User: The target is a DUF2917 domain-containing protein from Geobacteraceae.

Target sequence: MEIGLDNGAVLGIDGRGQGFVLRCLAGCLWVTRGDGRDYFIKAGKTMEFGRSDSVVVEAWGEARVLFVTPVGKEREGIVAPAWHLVSTP

Starting antibody Fv, numbered sequentially along each chain: VH: EVQLVESGGGLVQPGGSLRLSCAASGFPIYIRKINWVRQAPGKGLEWVSYISHVGGKTYYADSVKGRFTISRDNAKNSLYLQMNSLRAEDTAVYYCARPSPEITEGTGHVYLGYWGQGTLVTVSS VL: DIVMTQSPLSLPVTPGEPASISCRSSQSLLDSDGNNLLDWYLQKPGQSPQLLIYLVSNRYSGVPDRFSGSGSGTDFTLKISRVEAEDVGVYYCMQSLELYTFGQGTRLEIK

Structure prediction before any mutation:
């Protein structure tokens, strides 16, 4: 499942107890997952997240993001992770 | 626009307690790690604490560990610092600070790009 | 915690002359990606700190090229090739490898 993001758009992602893989197709992503660390995913790169990760993604430039099936889970009735655009207060 | 506003500072006796607040606007406070940084009068900056995004893991400088507690209220979009067993050396302006990225060709980096105006805590008899 | 030690702590400089600030960490700041996680901030009088140099040697947007950073591992240096009056303030190195730690600050003043 592919999502287009405008520059500065923020996406919240819940692994739904099964985890997910995030692929950056265009732009760059600033990513955090609750471990206190910051990650940057450039176009053509992926990152895998566990079932307990609470993931926030911010687009830098116009970005496109794809959810990819985790390795070893190809046949488990694949479901896209729950995601939402984060509203500013 | 991102803004951070600290409050709750004041005069307190040694051994006393005080609770600082940081009201955030322009972003939901739970999506970023938010820091407390302090600066004693005429002295340098000292990182105090941060709370991680969403999951709420907390981290402290050794100088405050066991005495200070950082917390977050997502409904109020606010960060707190509960300060107990205060000492004269805790006298400082306390800032909350938020990361901002600097992204250039092939390199992403995070720095403390948003700061509030600070709130003064004075610990004196 | 990682300890950051700056020298000098006070730096009076004649305008037009060079300045150099040293920063030493208690352990290597090299991360698993090969970056040294060392930044320089400037706090001008009455202002919040602002980023000057990131990842040892990269100037933040709008920072004049008279500012340069160098170093690796545990030893880092900020240089100003020709000090100007607007450079007055307190300079901090900061590590971000393990939590955050600032150096003590170097107060640059015009003499």
């Amino acid at each position: 499942m592919e999502i287009g993001l405008d520059n500065g758009a923020v996406l919240g992602i819940d692994g739904r107890g099964q985890g997910f893989v995030l692929r950056c197709l265009a732009g760059c992503l600033w990513v955090t997952r609750g471990d206190g660390r910051d990650y940057f995913i450039k176009a053509g790169k992926t990152m895998e997240f566990g079932r307990s990760d609470s993931v926030v993604v911010e687009a830098w430039g116009e970005a496109r993001v794809l959810f990819v099936t985790p390795v070893g889970k190809e046949r488990e009735g694949i479901v896209a992770p729950a995601w939402h655009l984060v509203s500013t207060p | 626009e991102v803004q951070l506003v600290e409050s709750g500072g004041g005069l307190v006796q040694p051994g006393g307690s005080l609770r600082l607040s940081c009201a955030a606007s322009g972003f939901p406070i739970y999506i970023r790690k938010i820091n407390w940084v302090r600066q004693a009068p005429g002295k340098g900056l000292e990182w105090v604490s941060y709370i991680s995004h969403v999951g709420g893991k907390t981290y402290y400088a050794d100088s405050v560990k066991g005495r200070f507690t950082i917390s977050r209220d997502n409904a109020k979009n606010s960060l707190y610092l509960q300060m107990n067993s205060l000492r004269a050396e805790d006298t400082a302006v306390y800032y909350c600070a938020r990361p901002s990225p600097e992204i250039t060709e092939g390199t992403g980096h995070v720095y403390l790009g948003y700061w509030g105006q600070g709130t003064l805590v004075t610990v004196s008899s | 915690d990682i300890v950051m030690t700056q020298s000098p702590l006070s730096l009076p400089v004649t305008p037009g002359e060079p300045a150099s600030i040293s920063c030493r960490s208690s352990q290597s700041l090299l991360d698993s990606d090969g970056n040294n996680l060392l930044d320089w901030y400037l706090q001008k009088p009455g202002q919040s700190p602002q980023l000057l140099i990131y990842l040892v040697s990269n100037r933040y947007s709008g920072v004049p090229d008279r500012f340069s950073g160098s170093g690796s591992g545990t030893d880092f240096t900020l240089k100003i090739s020709r000090v100007e009056a607007e450079d007055v303030g307190v300079y901090y190195c900061m590590q971000s490898l393990e939590l955050y730690t600032f150096g003590q600050g170097t107060r640059l003043e015009i003499k």

All structures and outcomes here are computed predictions, not measurements.

Is the design with heavy P28L, I103R and H109V predicted to bind more tightly than the start?

Advisor: No, predicted binding is far weaker, with no reliable pose. Heavy I103 originally rests against target C28, F40 and W60, a hydrophobic patch that may suit charged arginine poorly. The other two edits could also contribute.

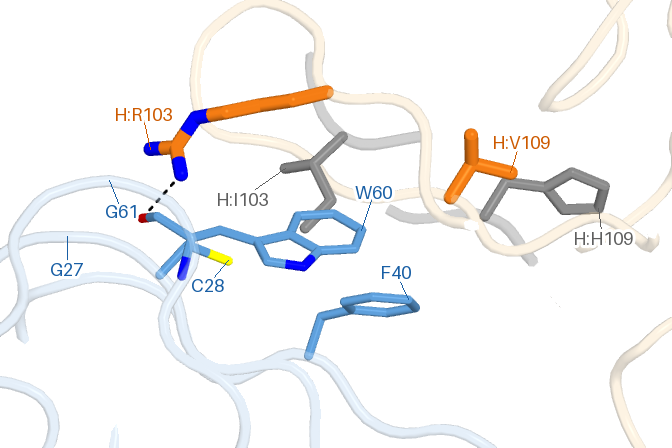
Heavy I103R and H109V near target C28, F40 and W60, with old side chains gray, new ones orange and target residues blue. Dashes in these pictures mark polar contacts in a single prediction; some don't hold up in repeat predictions, and the text doesn't count them.

User: What's the verdict on heavy P28L with V110T?

Advisor: Unfavorable: weaker predicted binding. Heavy T110 keeps valine's packing on target W30, D38 and F40 and adds a hydrogen bond to D38. However, heavy P28 lies against target V86, T88 and P89, whereas leucine only grazes V86, which may outweigh that gain.

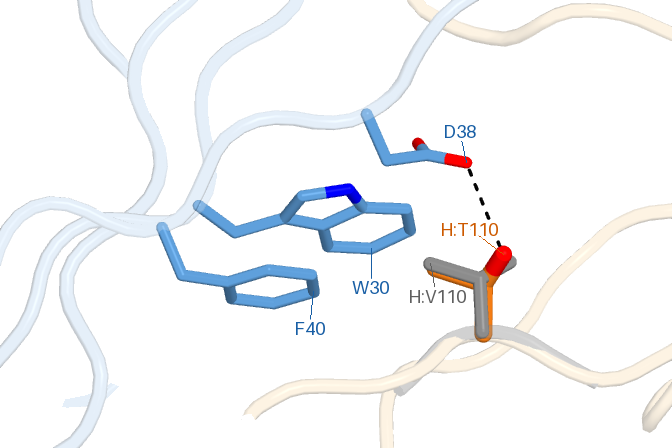
Heavy V110T beside target W30, D38 and F40.

User: Estimate whether heavy P28L with G106S improves, impairs or maintains predicted binding.

Advisor: It is predicted to impair binding. Heavy L28 meets target V86 but again misses T88 and P89. Position 106 stays marginal, though the heavy T104 and E105 backbones gain hydrogen bonds to target K42. The recurring leucine is the likelier cause.

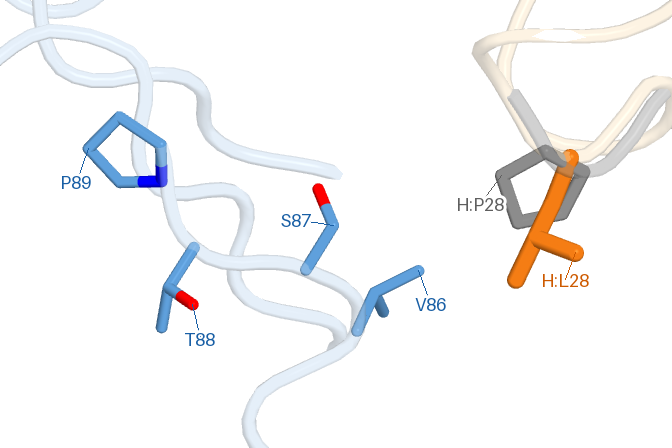
Heavy P28L beside target V86, T88 and P89.

User: Are heavy H53N and H109N expected to tighten binding?

Advisor: No, binding is predicted to be far weaker, and the model cannot place the antibody with confidence. In the start, heavy H53 hydrogen-bonds to target T32 and the backbones of G34 and S54, while heavy H109 just brushes target F40. Either edit could be responsible.

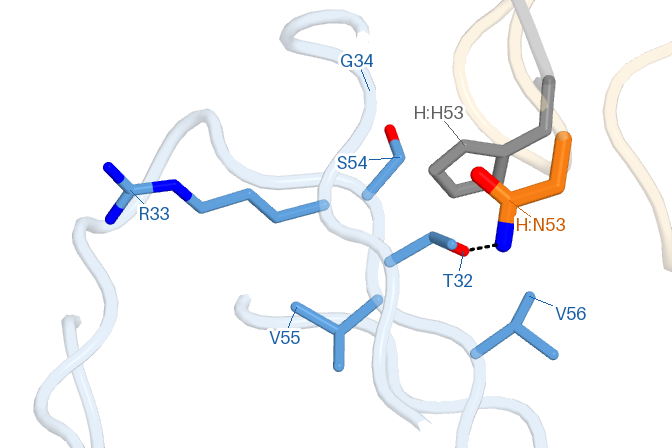
Heavy H53N near target T32, G34 and S54.

User: What's the verdict on heavy R32V, G108Y and V110S?

Advisor: Unfavorable: much weaker predicted binding, with no dependable pose. Valine cannot reproduce heavy R32's salt bridge to target E58. Serine offers less surface than heavy V110 for target W30 and F40, and tyrosine adds bulk to the CDR-H3 loop. These effects cannot be separated.

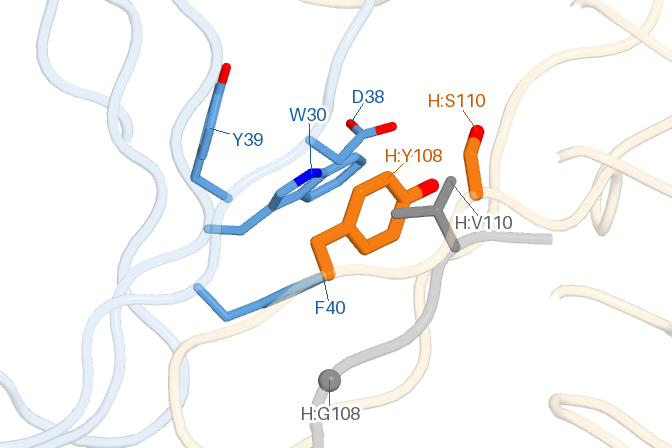
Heavy G108Y and V110S, laid onto the earlier design's pose, near target W30, D38 and F40.

User: What would you estimate for heavy R32N with H109I?

Advisor: It is expected to impair binding severely, and the pose is uncertain. Heavy R32 both lies against target W30 and pairs with E58, and asparagine lacks its reach and charge. That is a plausible cause, though heavy H109 changes too.

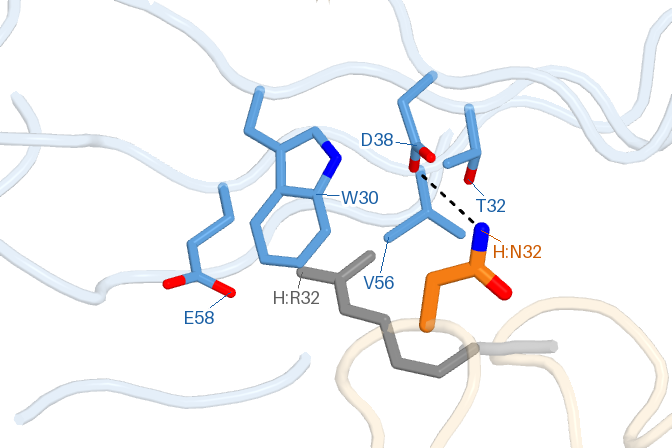
Heavy R32N near target W30 and E58.

User: Is the design with heavy P99W and I103W predicted to bind more tightly?

Advisor: No, predicted binding is far weaker and no convincing pose emerges. Heavy P99 normally contacts target W30, and heavy I103 covers target C28, F40 and W60. Two tryptophans may crowd this surface, or losing proline may reshape the loop.

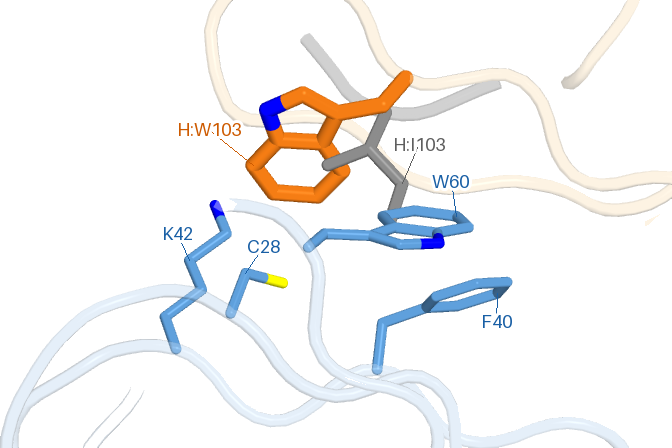
Heavy I103W near target C28, F40 and W60.

User: How do heavy R32A and Y50K fare?

Advisor: Unfavorably: much weaker predicted binding, without a trustworthy pose. Heavy Y50 only skims target G36, whereas alanine removes heavy R32's salt bridge to target E58. Losing that arginine keeps coinciding with large drops, though always alongside other edits.

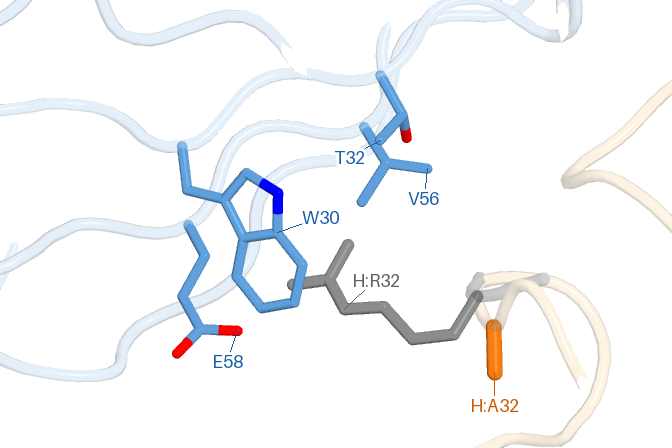
Heavy R32A, laid onto the earlier design's pose, near target W30 and E58.

User: Estimate the effect of heavy Y59S with I103W.

Advisor: It is predicted to improve binding, making this the best design so far. Heavy W103 keeps target C28, F40 and W60 and also reaches L29 and W30, as suits a broad ring on an aromatic patch. Heavy S59 gives up a faint contact with target D35, while heavy Y50, S52 and K57 settle against the target's G34–G36 loop. Credit is shared, but the earlier drop with I103W now points toward P99W or that pairing.

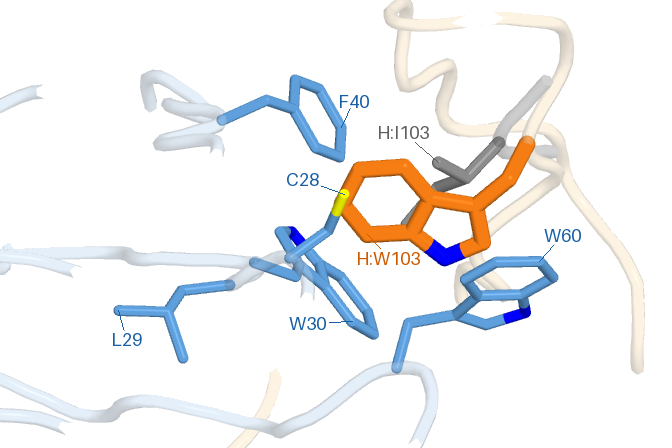
Heavy I103W beside target C28, L29, W30, F40 and W60.

User: Keeping those edits, do heavy H53I and H109M tighten predicted binding?

Advisor: No, predicted binding is far weaker, and the pose is unresolved. Isoleucine's side chain cannot make heavy H53's hydrogen bonds to target T32 and the S54 backbone. Replacing heavy H109 also keeps accompanying large drops, so either may matter.

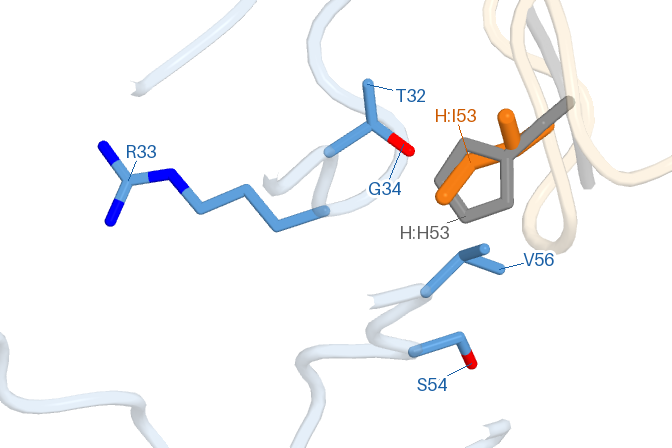
Heavy H53I near target T32, R33 and S54.

User: What's the verdict on heavy Y30F, H53Y and G108V?

Advisor: Unfavorable: far weaker predicted binding, with no reliable placement. Heavy Y30 and G108 have only glancing contacts to lose. Tyrosine may be too long for heavy H53's spot between target T32 and S54, or valine may strain a loop that needs glycine.

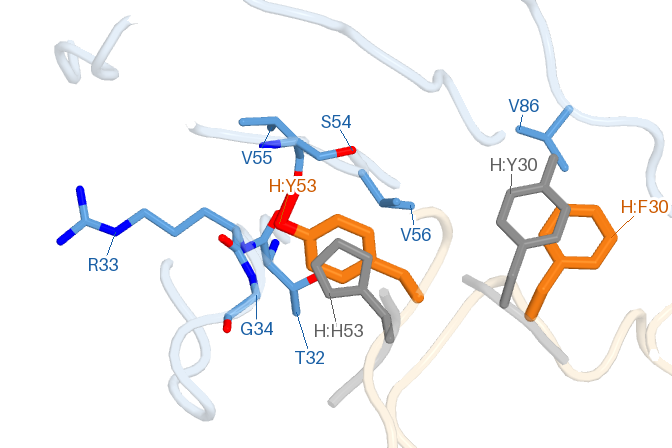
Heavy H53Y and Y30F near target T32, S54, V56 and V86.

User: Would heavy V54G with V110T be expected to improve, impair or maintain binding?

Advisor: It is expected to improve binding, and becomes the best design so far. Heavy T110 retains valine's branched shape and packing while hydrogen-bonding to target D38, although heavy K33 loses its salt bridge there. Heavy G54 gives up valine's contact with target S54, which heavy H53 now packs against. Neither edit is isolated, but the result adds suspicion to P28L in the earlier V110T design.

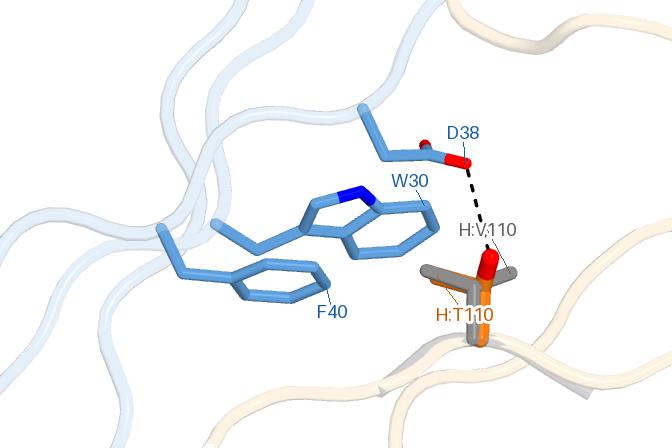
Heavy V110T beside target W30, D38 and F40.

User: On that design, do heavy G26F and T110Y give tighter modelled binding?

Advisor: No, predicted binding is far weaker. Heavy Y110 still hydrogen-bonds to target D38 but loses F40, and heavy W103 slips off target L29. The larger ring may disturb the fit, even though heavy K33's salt bridge returns. Heavy F26, like glycine, hardly meets target T88 and P89.

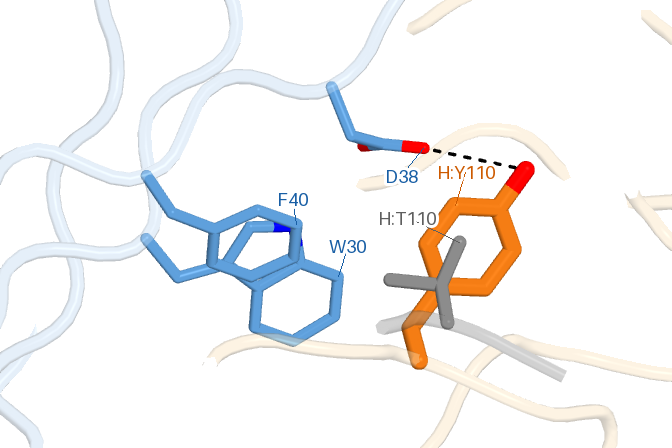
Heavy T110Y beside target W30, D38 and F40.

User: What's the verdict on heavy P28E with G108P?

Advisor: Unfavorable: much weaker predicted binding. Heavy P108 gains packing on target C28, F40 and K42, but heavy W103 loses target L29, W30 and F40, suggesting that proline displaces it. Charged heavy E28 also makes less contact with hydrophobic target V86 than proline does.

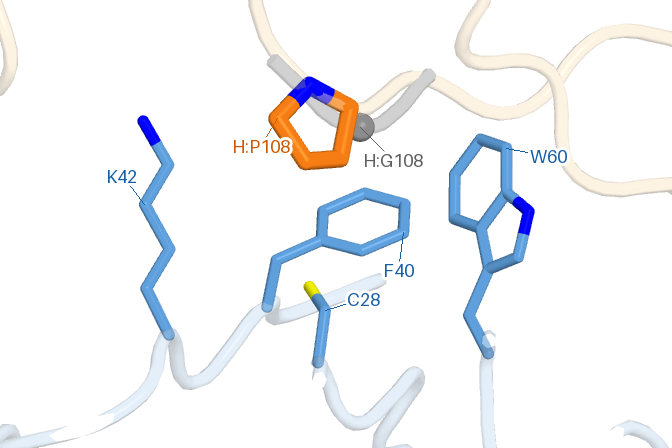
Heavy G108P beside target C28, F40, K42 and W60.

User: Estimate the effect of heavy G26N with G108T.

Advisor: It is predicted to impair binding greatly. Heavy T108 presses on target F40, which glycine only brushes, while heavy W103 loses target L29 and W30. Again, a side chain at 108 seems to compete with the tryptophan. Heavy N26 also loses slight contacts with target T88 and P89.

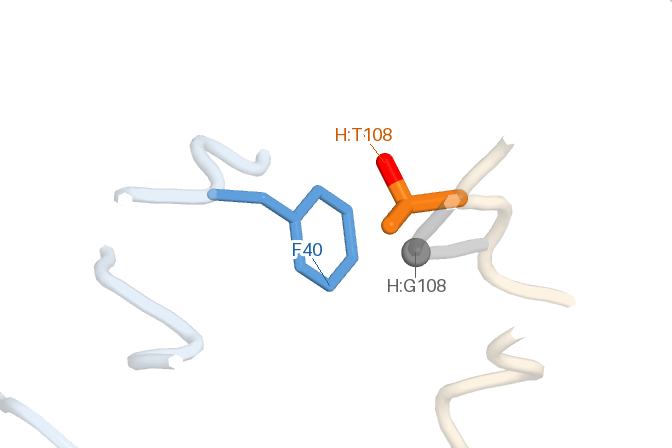
Heavy G108T beside target F40.

User: Is the design with heavy P28Y, H53N and S59E expected to bind more tightly?

Advisor: Yes, it is predicted to, making it the best design so far. Heavy Y28 extends proline's remaining contact with target V86 to P89, and aromatic rings often stack well on proline. Heavy N53 gives up histidine's packing but keeps the hydrogen bonds to target T32 and the S54 backbone, adding one to the G34 backbone. Heavy E59 makes no lasting contact. No single edit can be credited, but asparagine's earlier drop may reflect H109N or the different background.

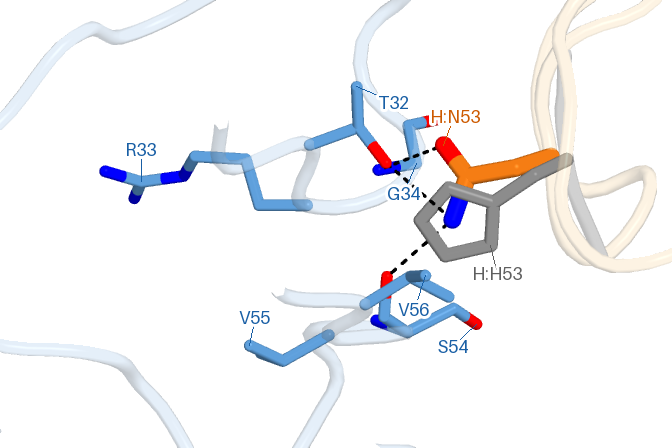
Heavy H53N beside target T32, G34 and S54.

User: With those edits kept, what's the verdict on heavy S52D and T110N?

Advisor: Unfavorable: far weaker predicted binding, with no settled pose. Heavy S52 hydrogen-bonds to the target G34 backbone, and aspartate would bring a negative charge near target D35. Asparagine also lacks the methyl group that may help heavy T110 fit target W30 and F40.

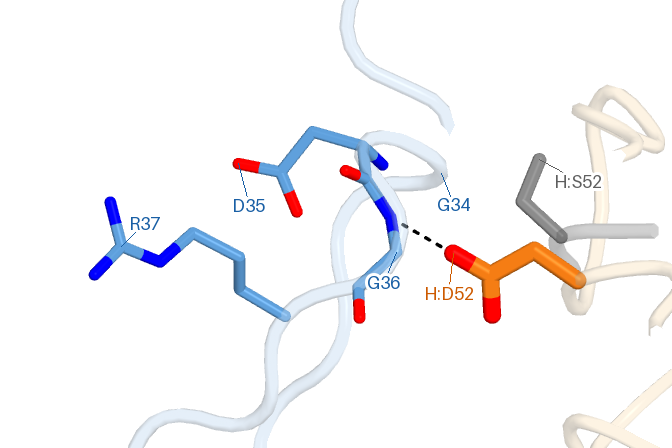
Heavy S52D near target G34, D35 and G36.

User: What would you estimate for heavy Y28K with W103P?

Advisor: It is expected to impair binding severely. Heavy K28 keeps tyrosine's contacts with target V86 and P89, but heavy P103 loses the tryptophan's entire patch. That is probably the main cost, and heavy P101 reaching target W60 does not make up for it.

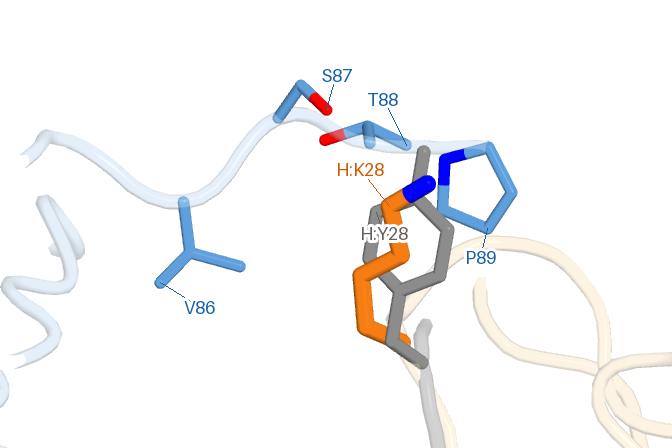
Heavy Y28K beside target V86 and P89.

User: Which design is best overall, and what does this target want?

Advisor: The best carries heavy P28Y, H53N, V54G, Y59E, I103W and V110T, with the light chain unchanged. It is predicted to bind far better than the start, with a confidently modelled interface.

Final sequence: VH: EVQLVESGGGLVQPGGSLRLSCAASGFYIYIRKINWVRQAPGKGLEWVSYISNGGGKTEYADSVKGRFTISRDNAKNSLYLQMNSLRAEDTAVYYCARPSPEWTEGTGHTYLGYWGQGTLVTVSS VL: DIVMTQSPLSLPVTPGEPASISCRSSQSLLDSDGNNLLDWYLQKPGQSPQLLIYLVSNRYSGVPDRFSGSGSGTDFTLKISRVEAEDVGVYYCMQSLELYTFGQGTRLEIK

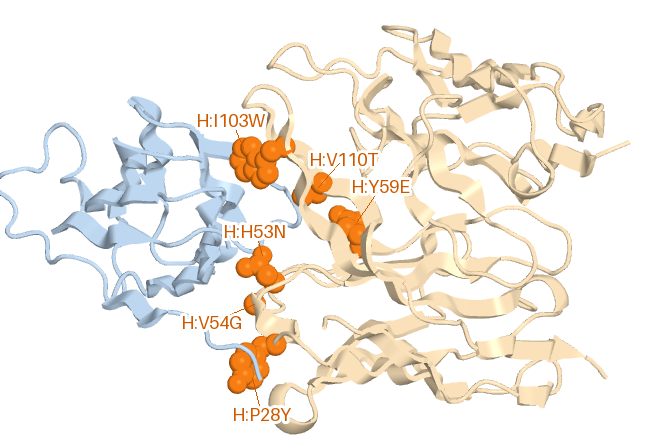
The whole final complex, with the target pale blue, the binder pale orange and side chains that differ from the start as orange spheres.

Although edits always come in groups, the predictions favor covering the target's C28, W30, F40 and W60 patch with a large aromatic at heavy 103, supported by heavy P99 and P101. Beside it, they favor compact heavy T110, which bonds to target D38, and heavy R32, which pairs with target E58.

Around target T32–G36, they favor small hydrogen-bonding side chains at heavy 52 and 53, with heavy K33 and K57 bonding to the target backbone. Heavy Y28 and I31 supply hydrophobic packing around target V86.

They disfavor designs that replace heavy R32, G108 or H109, though H109's slight contact does not explain its pattern. Other choices to avoid on the heavy chain are leucine or glutamate at 28, aspartate at 52, isoleucine or tyrosine at 53, tryptophan at 99, arginine or proline at 103, and serine, asparagine or tyrosine at 110.